# Minibinder replacements against a PepSY-like protein

The target is a PepSY-like domain-containing protein from Rikenellaceae.

Target sequence: MKKLFLFLAGTAMVAAVNAAPQKVDFDKLPKNSQEFIQKNFPKEKVKTVEMDREASWDKYTVFFNSGSQVSFEGGSGDCSQIIMENGSVPMTAIPAKIKAYVAGNYANQKIVMIQTTADGFKVGLSDKTTLEFDKEGDFTQATK

Starting minibinder: SPIKDFIRAVAESEDFDEMIKAAKSYKAYEKKNGASLRDQLASLVAEDADDDGEDAGKLTVKNLAKYIKRNFPDVPDDDLEAKAAFLINYAQ

Predicted starting complex, target first:
């Protein structure tokens, strides 16, 4: 009886609602994040910017009217992810080795996603192929 | 010339969509004329060669990027390696 009540009470307290990401103004982004958007996405229109508090650092996601989105690490302001709803990731936003590899090996494909990972980069192609690259930008593997 | 217009369109591209669009336009044009894109690229690079290294005049990414920089000086030279790689791979 006591054991059951403690379990139920603990379960109810654990079920507390997680905080939703907060909408913030574009000027709340780190300065280098703002510059990244202006340089690489000059024709996109910002719809919303969301801030999500995670373990050690805030994370920011810029949502465009197009449905494309760009994420940044709050501490460094570095771009961590680009997801294109329409079209392809701008050439200026892709590391040189990665864009040369895709251009040379996937002629009728375009890059629609790029993500920085702990081990390097993940790249999504328009045919849903995922390419992986190491921190130096060298190709490591492809998965379908 | 249609081949040089195609090379310029790729060199001026800012993303993969623009390069692919240029390639599709050239493919429709190539059907009319029957000329091999690979042979045309190889001929342009060979005619432009000004050194005598081991790979001089060969159709390589490096040599095509050098051709583009020299022959299209009014086009930004950003990402010439990727653009040359695209042209060679599309021509296969």
């Amino acid at each position: 009886m006591k054991k059951l009540f403690l379990f139920l009470a603990g379960t109810a307290m654990v079920a507390a609602v997680n905080a939703a990401p907060q909408k913030v103004d574009f000027d709340k982004l780190p300065k280098n994040s703002q510059e990244f958007i202006q340089k690489n996405f000059p024709k996109e229109k910002v719809k919303t910017v969301e801030m999500d508090r995670e373990a050690s650092w805030d994370k920011y996601t810029v949502f465009f009217n197009s449905g494309s989105q760009v994420s940044f690490e709050g501490g460094s302001g570095d771009c961590s992810q680009i997801i294109m709803e329409n079209g392809s990731v701008p050439m200026t936003a892709i590391p040189a080795k990665i864009k040369a590899y895709v251009a040379g090996n996937y002629a009728n494909q375009k890059i629609v996603m790029i993500q920085t990972t702990a081990d390097g980069f993940k790249v999504g192609l328009s045919d849903k192929t995922t390419l992986e690259f190491d921190k130096e930008g060298d190709f490591t593997q492809a998965t379908k | 010339s249609p081949i040089k217009d195609f090379i310029r369109a790729v060199a001026e591209s800012e993303d993969f969509d623009e390069m692919i669009k240029a390639a599709k336009s050239y493919k429709a044009y190539e059907k009319k004329n029957g000329a091999s894109l690979r042979d045309q690229l190889a001929s342009l690079v060979a005619e432009d060669a000004d050194d005598d290294g081991e790979d001089a005049g060969k159709l390589t990414v490096k040599n095509l990027a050098k051709y583009i920089k020299r022959n299209f000086p009014d086009v930004p030279d950003d990402d010439l390696e990727a653009k040359a790689a695209f042209l060679i791979n599309y021509a296969q």

Every structure and every change in binding described here comes from computation, not from measurement.

## Binder helix 5

Q: Binder N89 lies against target G104 and A107 and hydrogen-bonds to the G104 backbone. What does N89→R do?

A: It is predicted to weaken binding, so the starting design remains the running best. R89 touches target G104, N105 and A107, but the hydrogen bond is gone, which may account for the loss.

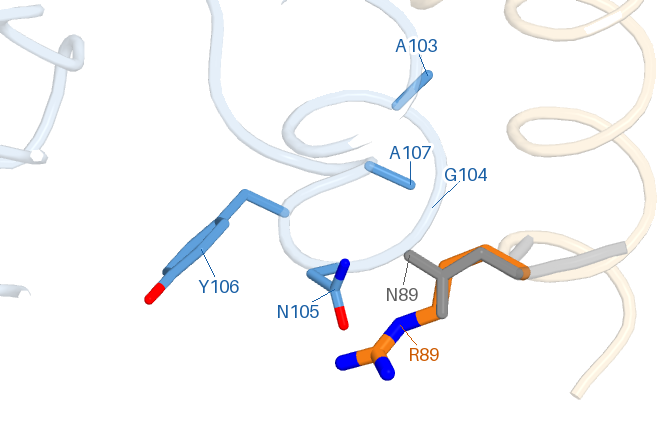
N89→R beside target A103, G104, N105, Y106 and A107, with the old side chain gray, the new one orange and target residues blue. Dashes in these pictures mark polar contacts in a single prediction; some don't hold up in repeat predictions, and the text doesn't count them.

Q: Binder D79 touches target M91 and forms a salt bridge with K99, while binder E81 rests on target A100. How does D79→F/E81→D fare?

A: Predicted binding is greatly reduced, and the binder cannot be placed reliably on the target. Losing the charge that pairs with target K99 is a plausible cause, though the two replacements are not separated.

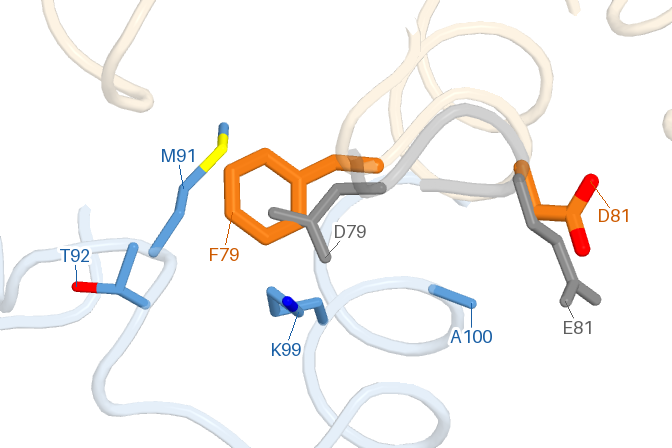
D79→F/E81→D with target M91, T92, K99 and A100.

Q: Binder N89 hydrogen-bonds to target G104, and binder Y90 only grazes target A107 and N108. What comes of N89→R/Y90→Q?

A: The pair is predicted to strengthen binding and becomes the running best. R89 lies against target G104 and A107, and Q90 hydrogen-bonds to target N108. Since N89→R alone scores below the start, the gain points to Y90→Q, at least alongside R89. A flexible amide may suit the target's asparagine better than a bulky ring does.

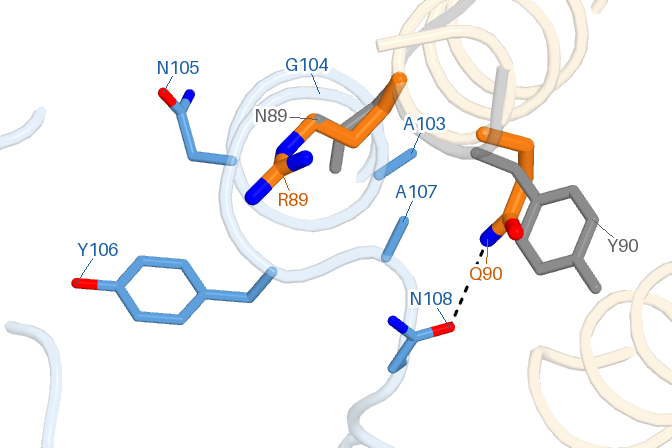
N89→R/Y90→Q along target residues A103 to N108.

## The loop before helix 2 and positions outside the interface

Q: Neither binder S25, in helix 2, nor binder A35, in a loop, keeps a contact with the target. What is the effect of S25→D/A35→I?

A: Predicted binding is essentially unchanged, and the pair is not kept. Neither new side chain engages the target, which probably explains why the added charge and bulk matter so little.

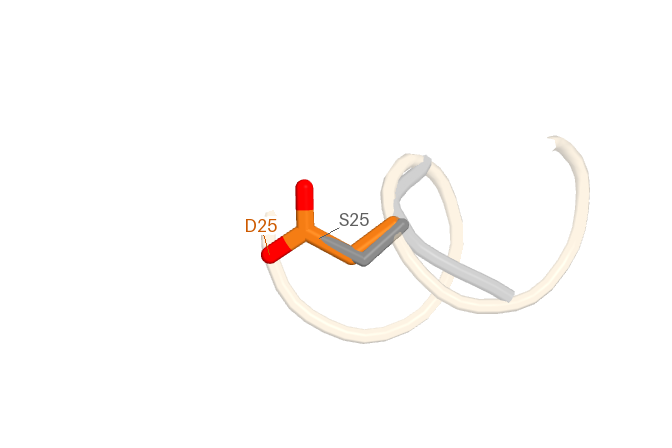
S25→D, with no target residue near enough to draw.

Q: Binder E14, in the loop before helix 2, makes a backbone-to-backbone hydrogen bond with target M91. What happens with E14→D?

A: The replacement is predicted to be harmless but offers no gain, so E14 stays. D14 makes the same bond, as is reasonable for a contact that uses only main-chain atoms.

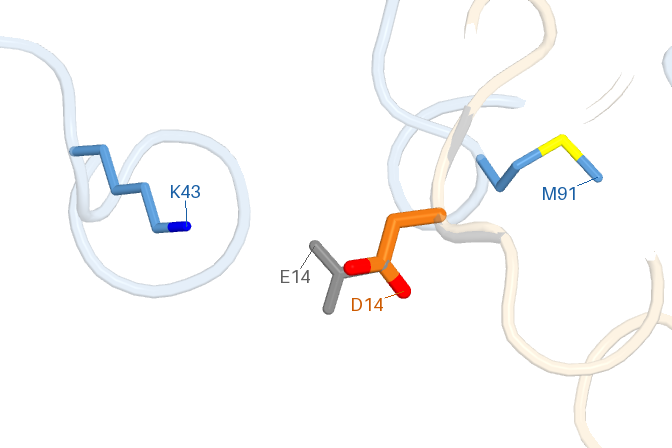
E14→D near target K43 and M91.

Q: Binder D48, in helix 3, has no lasting contact with the target. What does removing its charge with D48→N do?

A: The variant scores about level with the running best and is set aside. N48 finds no partner on the target either, so this charge seems to have little bearing on the interface.

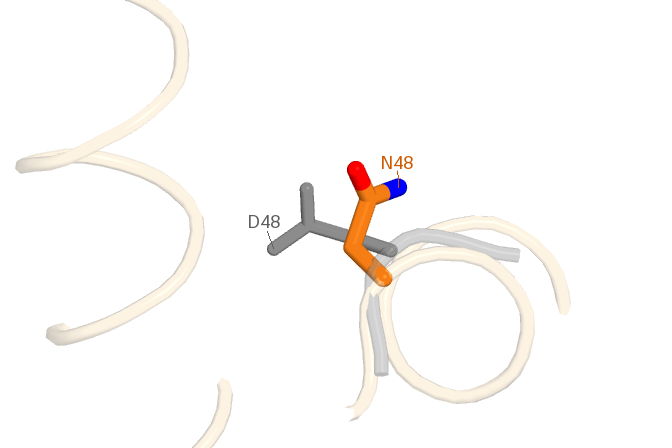
D48→N, too far from the target for any of its residues to appear.

## Helices 2 and 5 around target M91 and S88

Q: Binder F16, in helix 2, sits against target M91, V102, A103 and I111. How does F16→K compare?

A: It is predicted to be very harmful, and no dependable bound arrangement emerges. These target side chains are nonpolar, so a lysine would probably have to bury its charge without a partner. F16 stays.

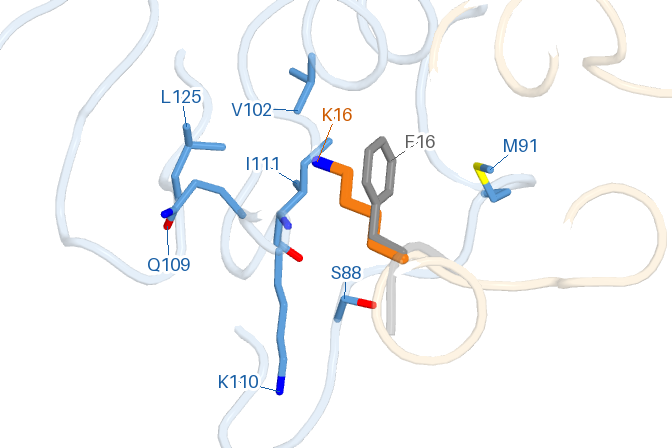
F16→K, overlaid on the earlier design's pose, with target S88, M91, V102, Q109, K110, I111 and L125.

Q: Binder K83, in helix 5, only brushes target M91. What follows from K83→Y?

A: It is predicted to boost binding greatly, and it joins R89 and Q90 in the running best. Y83 settles against target M91. Binder D78 also gains contact with target A96, while binder D79 stops packing against target K99 but keeps their salt bridge. Aromatic rings pair well with methionine, and covering that side chain likely drives the gain.

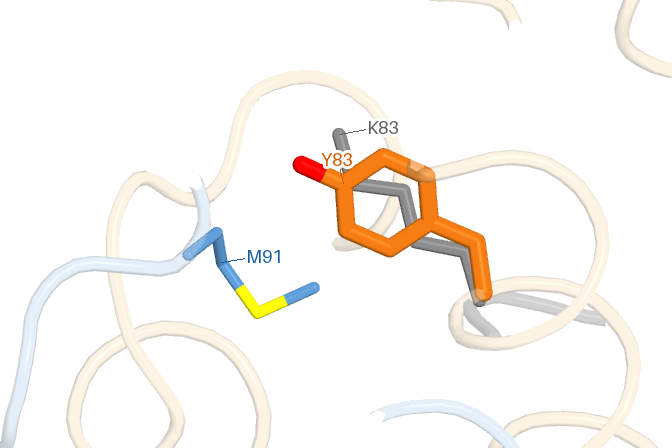
K83→Y next to target M91.

Q: Binder F16 now touches target M91, K99, V102, A103, K110 and I111, and its backbone hydrogen-bonds to S88. Binder D17 touches target G87, hydrogen-bonds with S88 and forms a salt bridge with K110. What does F16→Y/D17→E do?

A: The variant scores far below the running best. Y16 keeps most of the ring's contacts, reaches target I94 and hydrogen-bonds to the backbone of target K99. E17 keeps its backbone bond to target S88 and still touches K110, but loses the side-chain hydrogen bonds and the salt bridge. The longer acid may fit poorly, or the added hydroxyl may be costly to bury; either could be responsible.

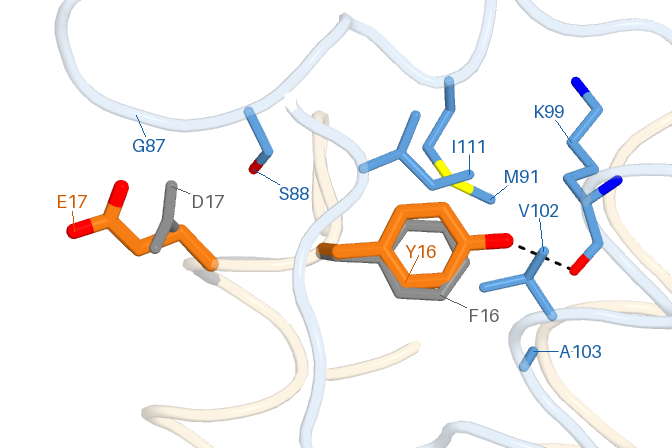
F16→Y/D17→E among target G87, S88, M91, K99, V102, A103 and I111.

Q: Binder D17 pairs with target S88 and K110, and binder A82, in helix 5, lies against target K99 and A100. What about D17→H/A82→W?

A: Predicted binding is sharply reduced, leaving no trustworthy model of the complex. Histidine lacks aspartate's negative charge, and tryptophan probably crowds a space that fits alanine, but their shares in the loss are unknown.

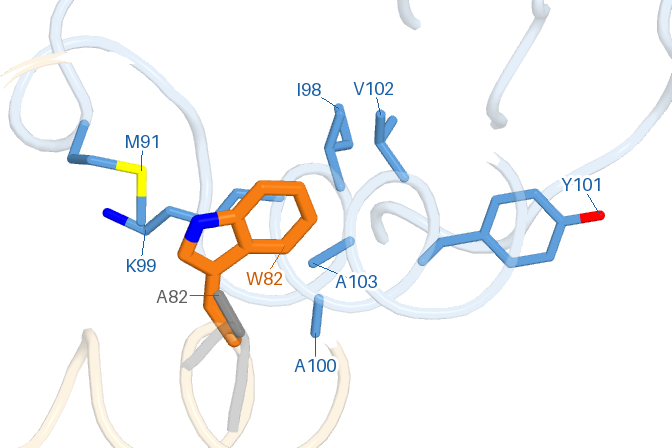
A82→W, overlaid on the earlier design's pose, with target M91 and I98 to A103.

Q: Binder D17 bonds with target S88 and K110, while binder D78, in helix 5, touches target A96. How does D17→Q/D78→S turn out?

A: It is predicted to diminish binding greatly. Q17 merely rests against target K110, and S78 hardly reaches target A96 and K99. Binder E14, M19 and D79 all lose contact with target M91, as binder F16 and I20 pick up target A107. This suggests that the binder shifts once the D17 bonds are gone, although D78→S may contribute.

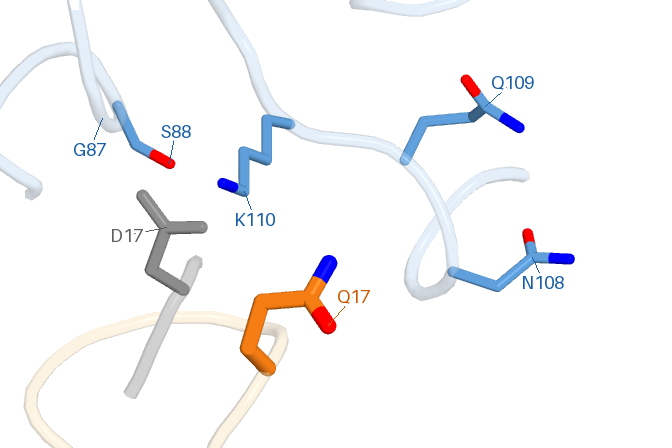
D17→Q with target G87, S88, N108, Q109 and K110.

Q: The ring of binder F16 lies among target M91, V102, A103 and I111. What is the effect of F16→M?

A: The replacement is predicted to be harmful. M16 touches target A103, A107 and I111, giving up M91, K99, V102, K110 and the backbone bond to S88. Binder D17 also loses its bond to the target S88 backbone. Methionine is nonpolar, but a thin, flexible chain probably fills this space less well than a flat ring.

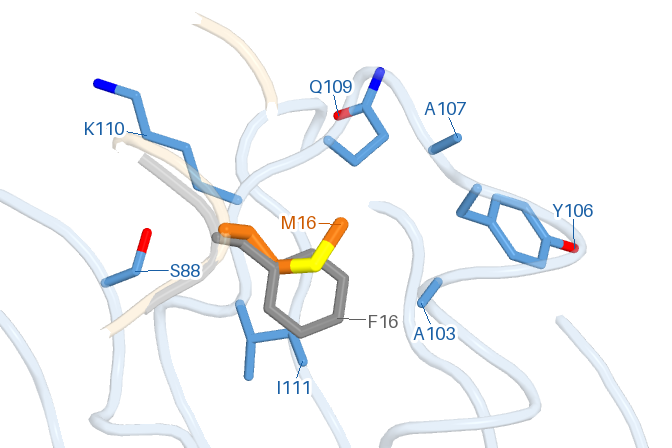
F16→M with target S88, A103, Y106, A107, Q109, K110 and I111.

Q: Binder E14 meets target M91 backbone to backbone. What happens when E14→L makes its side chain nonpolar?

A: Predicted binding is about the same, and the running best keeps E14. L14 preserves the hydrogen bond, as aspartate does, which supports the idea that this position contributes mainly through its backbone.

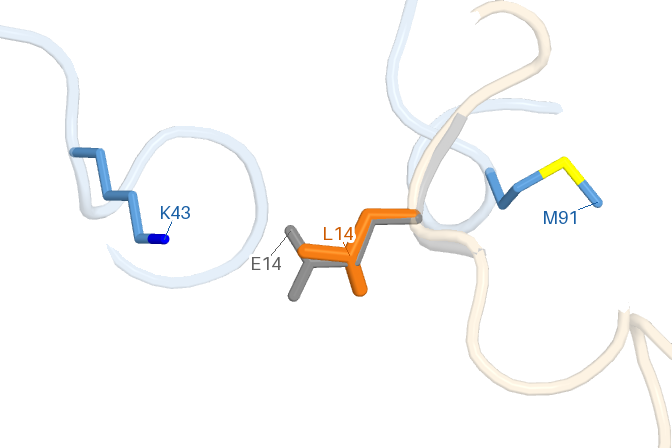
E14→L near target K43 and M91.

## The target surface from K99 to I111

Q: Binder D79 touches target M91 and pairs its charge with K99, while binder Q90 now only skims target A107 and N108. What does D79→A/Q90→F do?

A: The pair is predicted to weaken binding severely. Neither A79 nor F90 holds a contact with the target. Binder D78 leaves target A96 and binder Y83 leaves target M91, while binder R89 gains target N105. Both variants that remove D79 fall far behind, which suggests that its salt bridge matters, but each carries a second replacement.

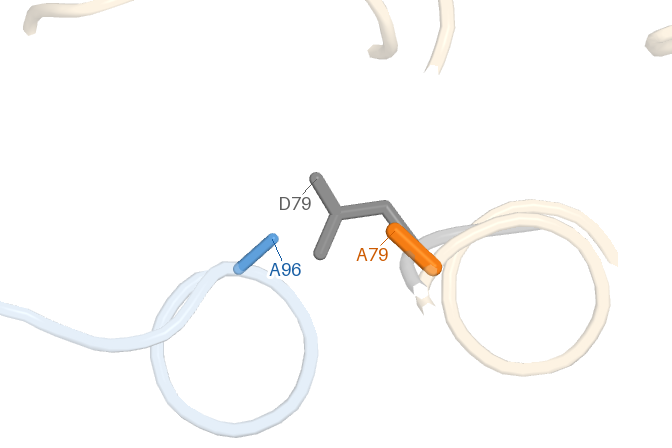
D79→A near target A96, with the old binder overlaid on the new pose.

Q: Binder F86, in helix 5, rests on target A107. How does F86→L fare?

A: It scores far below the running best, and its placement on the target becomes uncertain. The modest contact with A107 does not explain so large a loss. The ring may also support the binder's own packing in a way that leucine cannot.

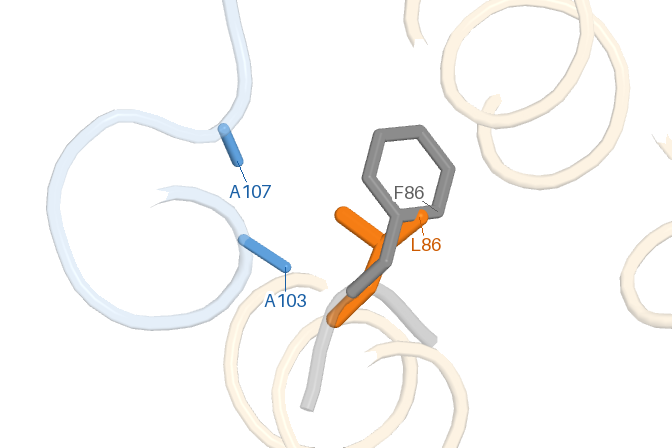
F86→L facing target A103 and A107.

Q: Binder F16 spans the nonpolar patch of target M91, V102, A103 and I111. What comes of changing its ring with F16→H?

A: Predicted binding is greatly reduced. H16 touches target A103 and hydrogen-bonds to the Q109 backbone, but loses phenylalanine's other contacts. Binder D79 also leaves target M91. A smaller, more polar ring apparently cannot repay the lost packing with a hydrogen bond.

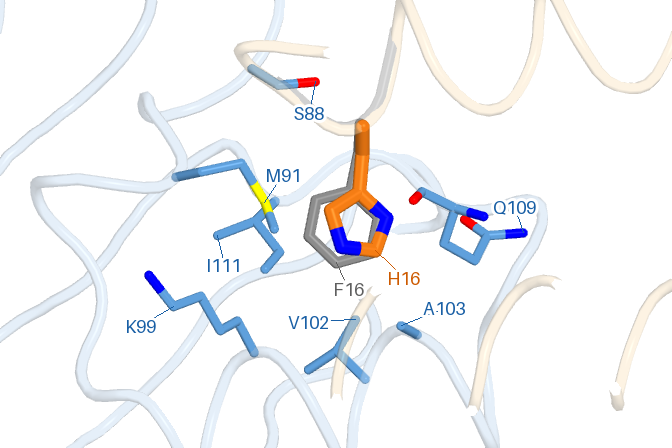
F16→H among target S88, M91, K99, V102, A103, Q109 and I111.

Q: Binder F86 covers target A107. What is the result of F86→R?

A: It is predicted to be very harmful, with no reliable pose from which to read contacts. A charged group is a poor partner for alanine's methyl, but leucine also loses heavily here, so the ring's size and shape probably matter as well.

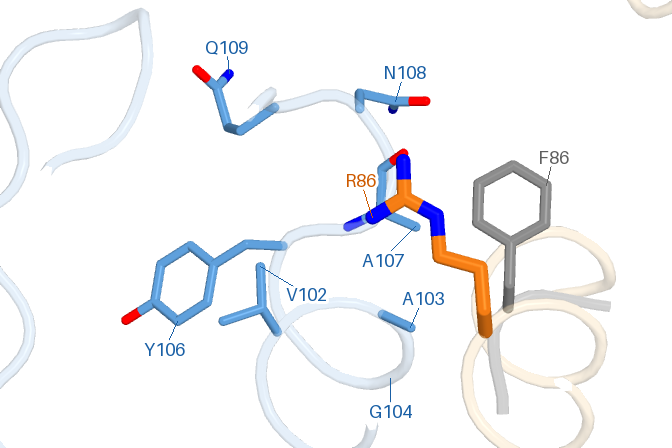
F86→R, overlaid on the earlier design's pose, with target V102, A103, G104 and Y106 to Q109.

Q: Binder F16 puts its ring against target M91, V102, A103 and I111, and hydrogen-bonds through its backbone to target S88. What does F16→P do?

A: It is predicted to diminish binding sharply, and the binder finds no clear position on the target. Proline removes both the aromatic ring and the backbone NH, so it likely costs the packing and may disturb the bond to S88.

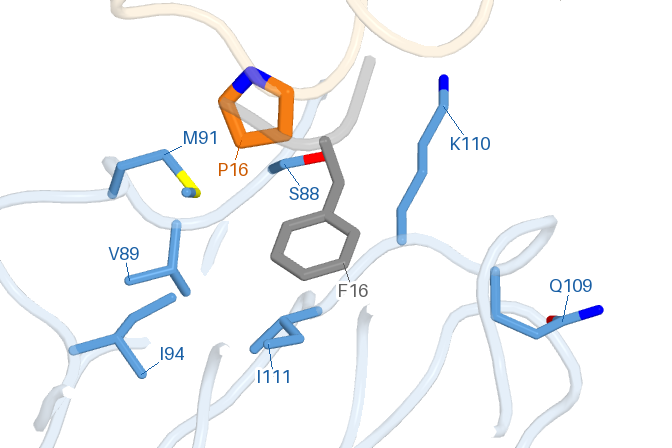
F16→P with target S88, V89, M91, I94, Q109, K110 and I111.

## The whole interface

The best design overall carries K83→Y/N89→R/Y90→Q. Its predicted binding is greatly improved over the start, and its interface is modelled with confidence.

Final sequence: SPIKDFIRAVAESEDFDEMIKAAKSYKAYEKKNGASLRDQLASLVAEDADDDGEDAGKLTVKNLAKYIKRNFPDVPDDDLEAYAAFLIRQAQ

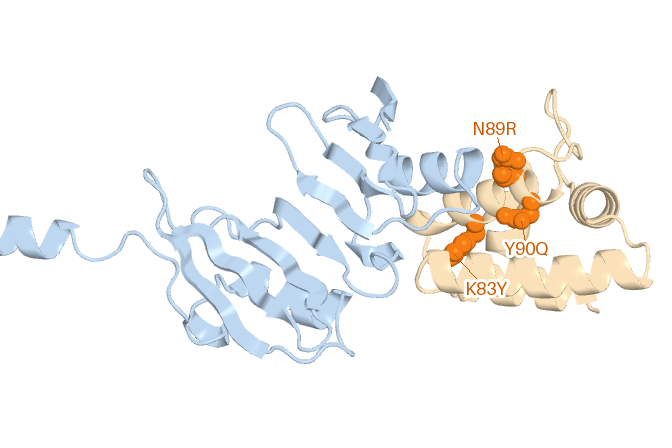
The final complex, with the target pale blue, the binder pale orange and the side chains that differ from the start as orange spheres.

In helix 2, the predictions favor phenylalanine at binder position 16, set against target M91, V102, A103 and I111. Methionine is predicted to be harmful there, and lysine, histidine and proline much more so. Beside it they favor D17, whose short acidic side chain reaches both target S88 and K110, although it is only ever replaced together with another residue.

In helix 5, they favor tyrosine at 83 against target M91, the largest predicted gain, and phenylalanine at 86 over target A107. Glutamine is preferred to tyrosine at 90 when R89 is present, though its hydrogen bond does not persist in the final model and N89→R alone is predicted to be harmful. Paired replacements suggest, less firmly, keeping an acid at 79 for target K99 and a small residue at 82.

Binder position 14, which bonds through its backbone, tolerates the replacements tried, as do positions 25, 35 and 48 outside the interface. What the predictions disfavor is giving up the phenyl ring at binder 16 or 86, even for another nonpolar side chain, and probably also disturbing the aspartates that pair with the target's lysines.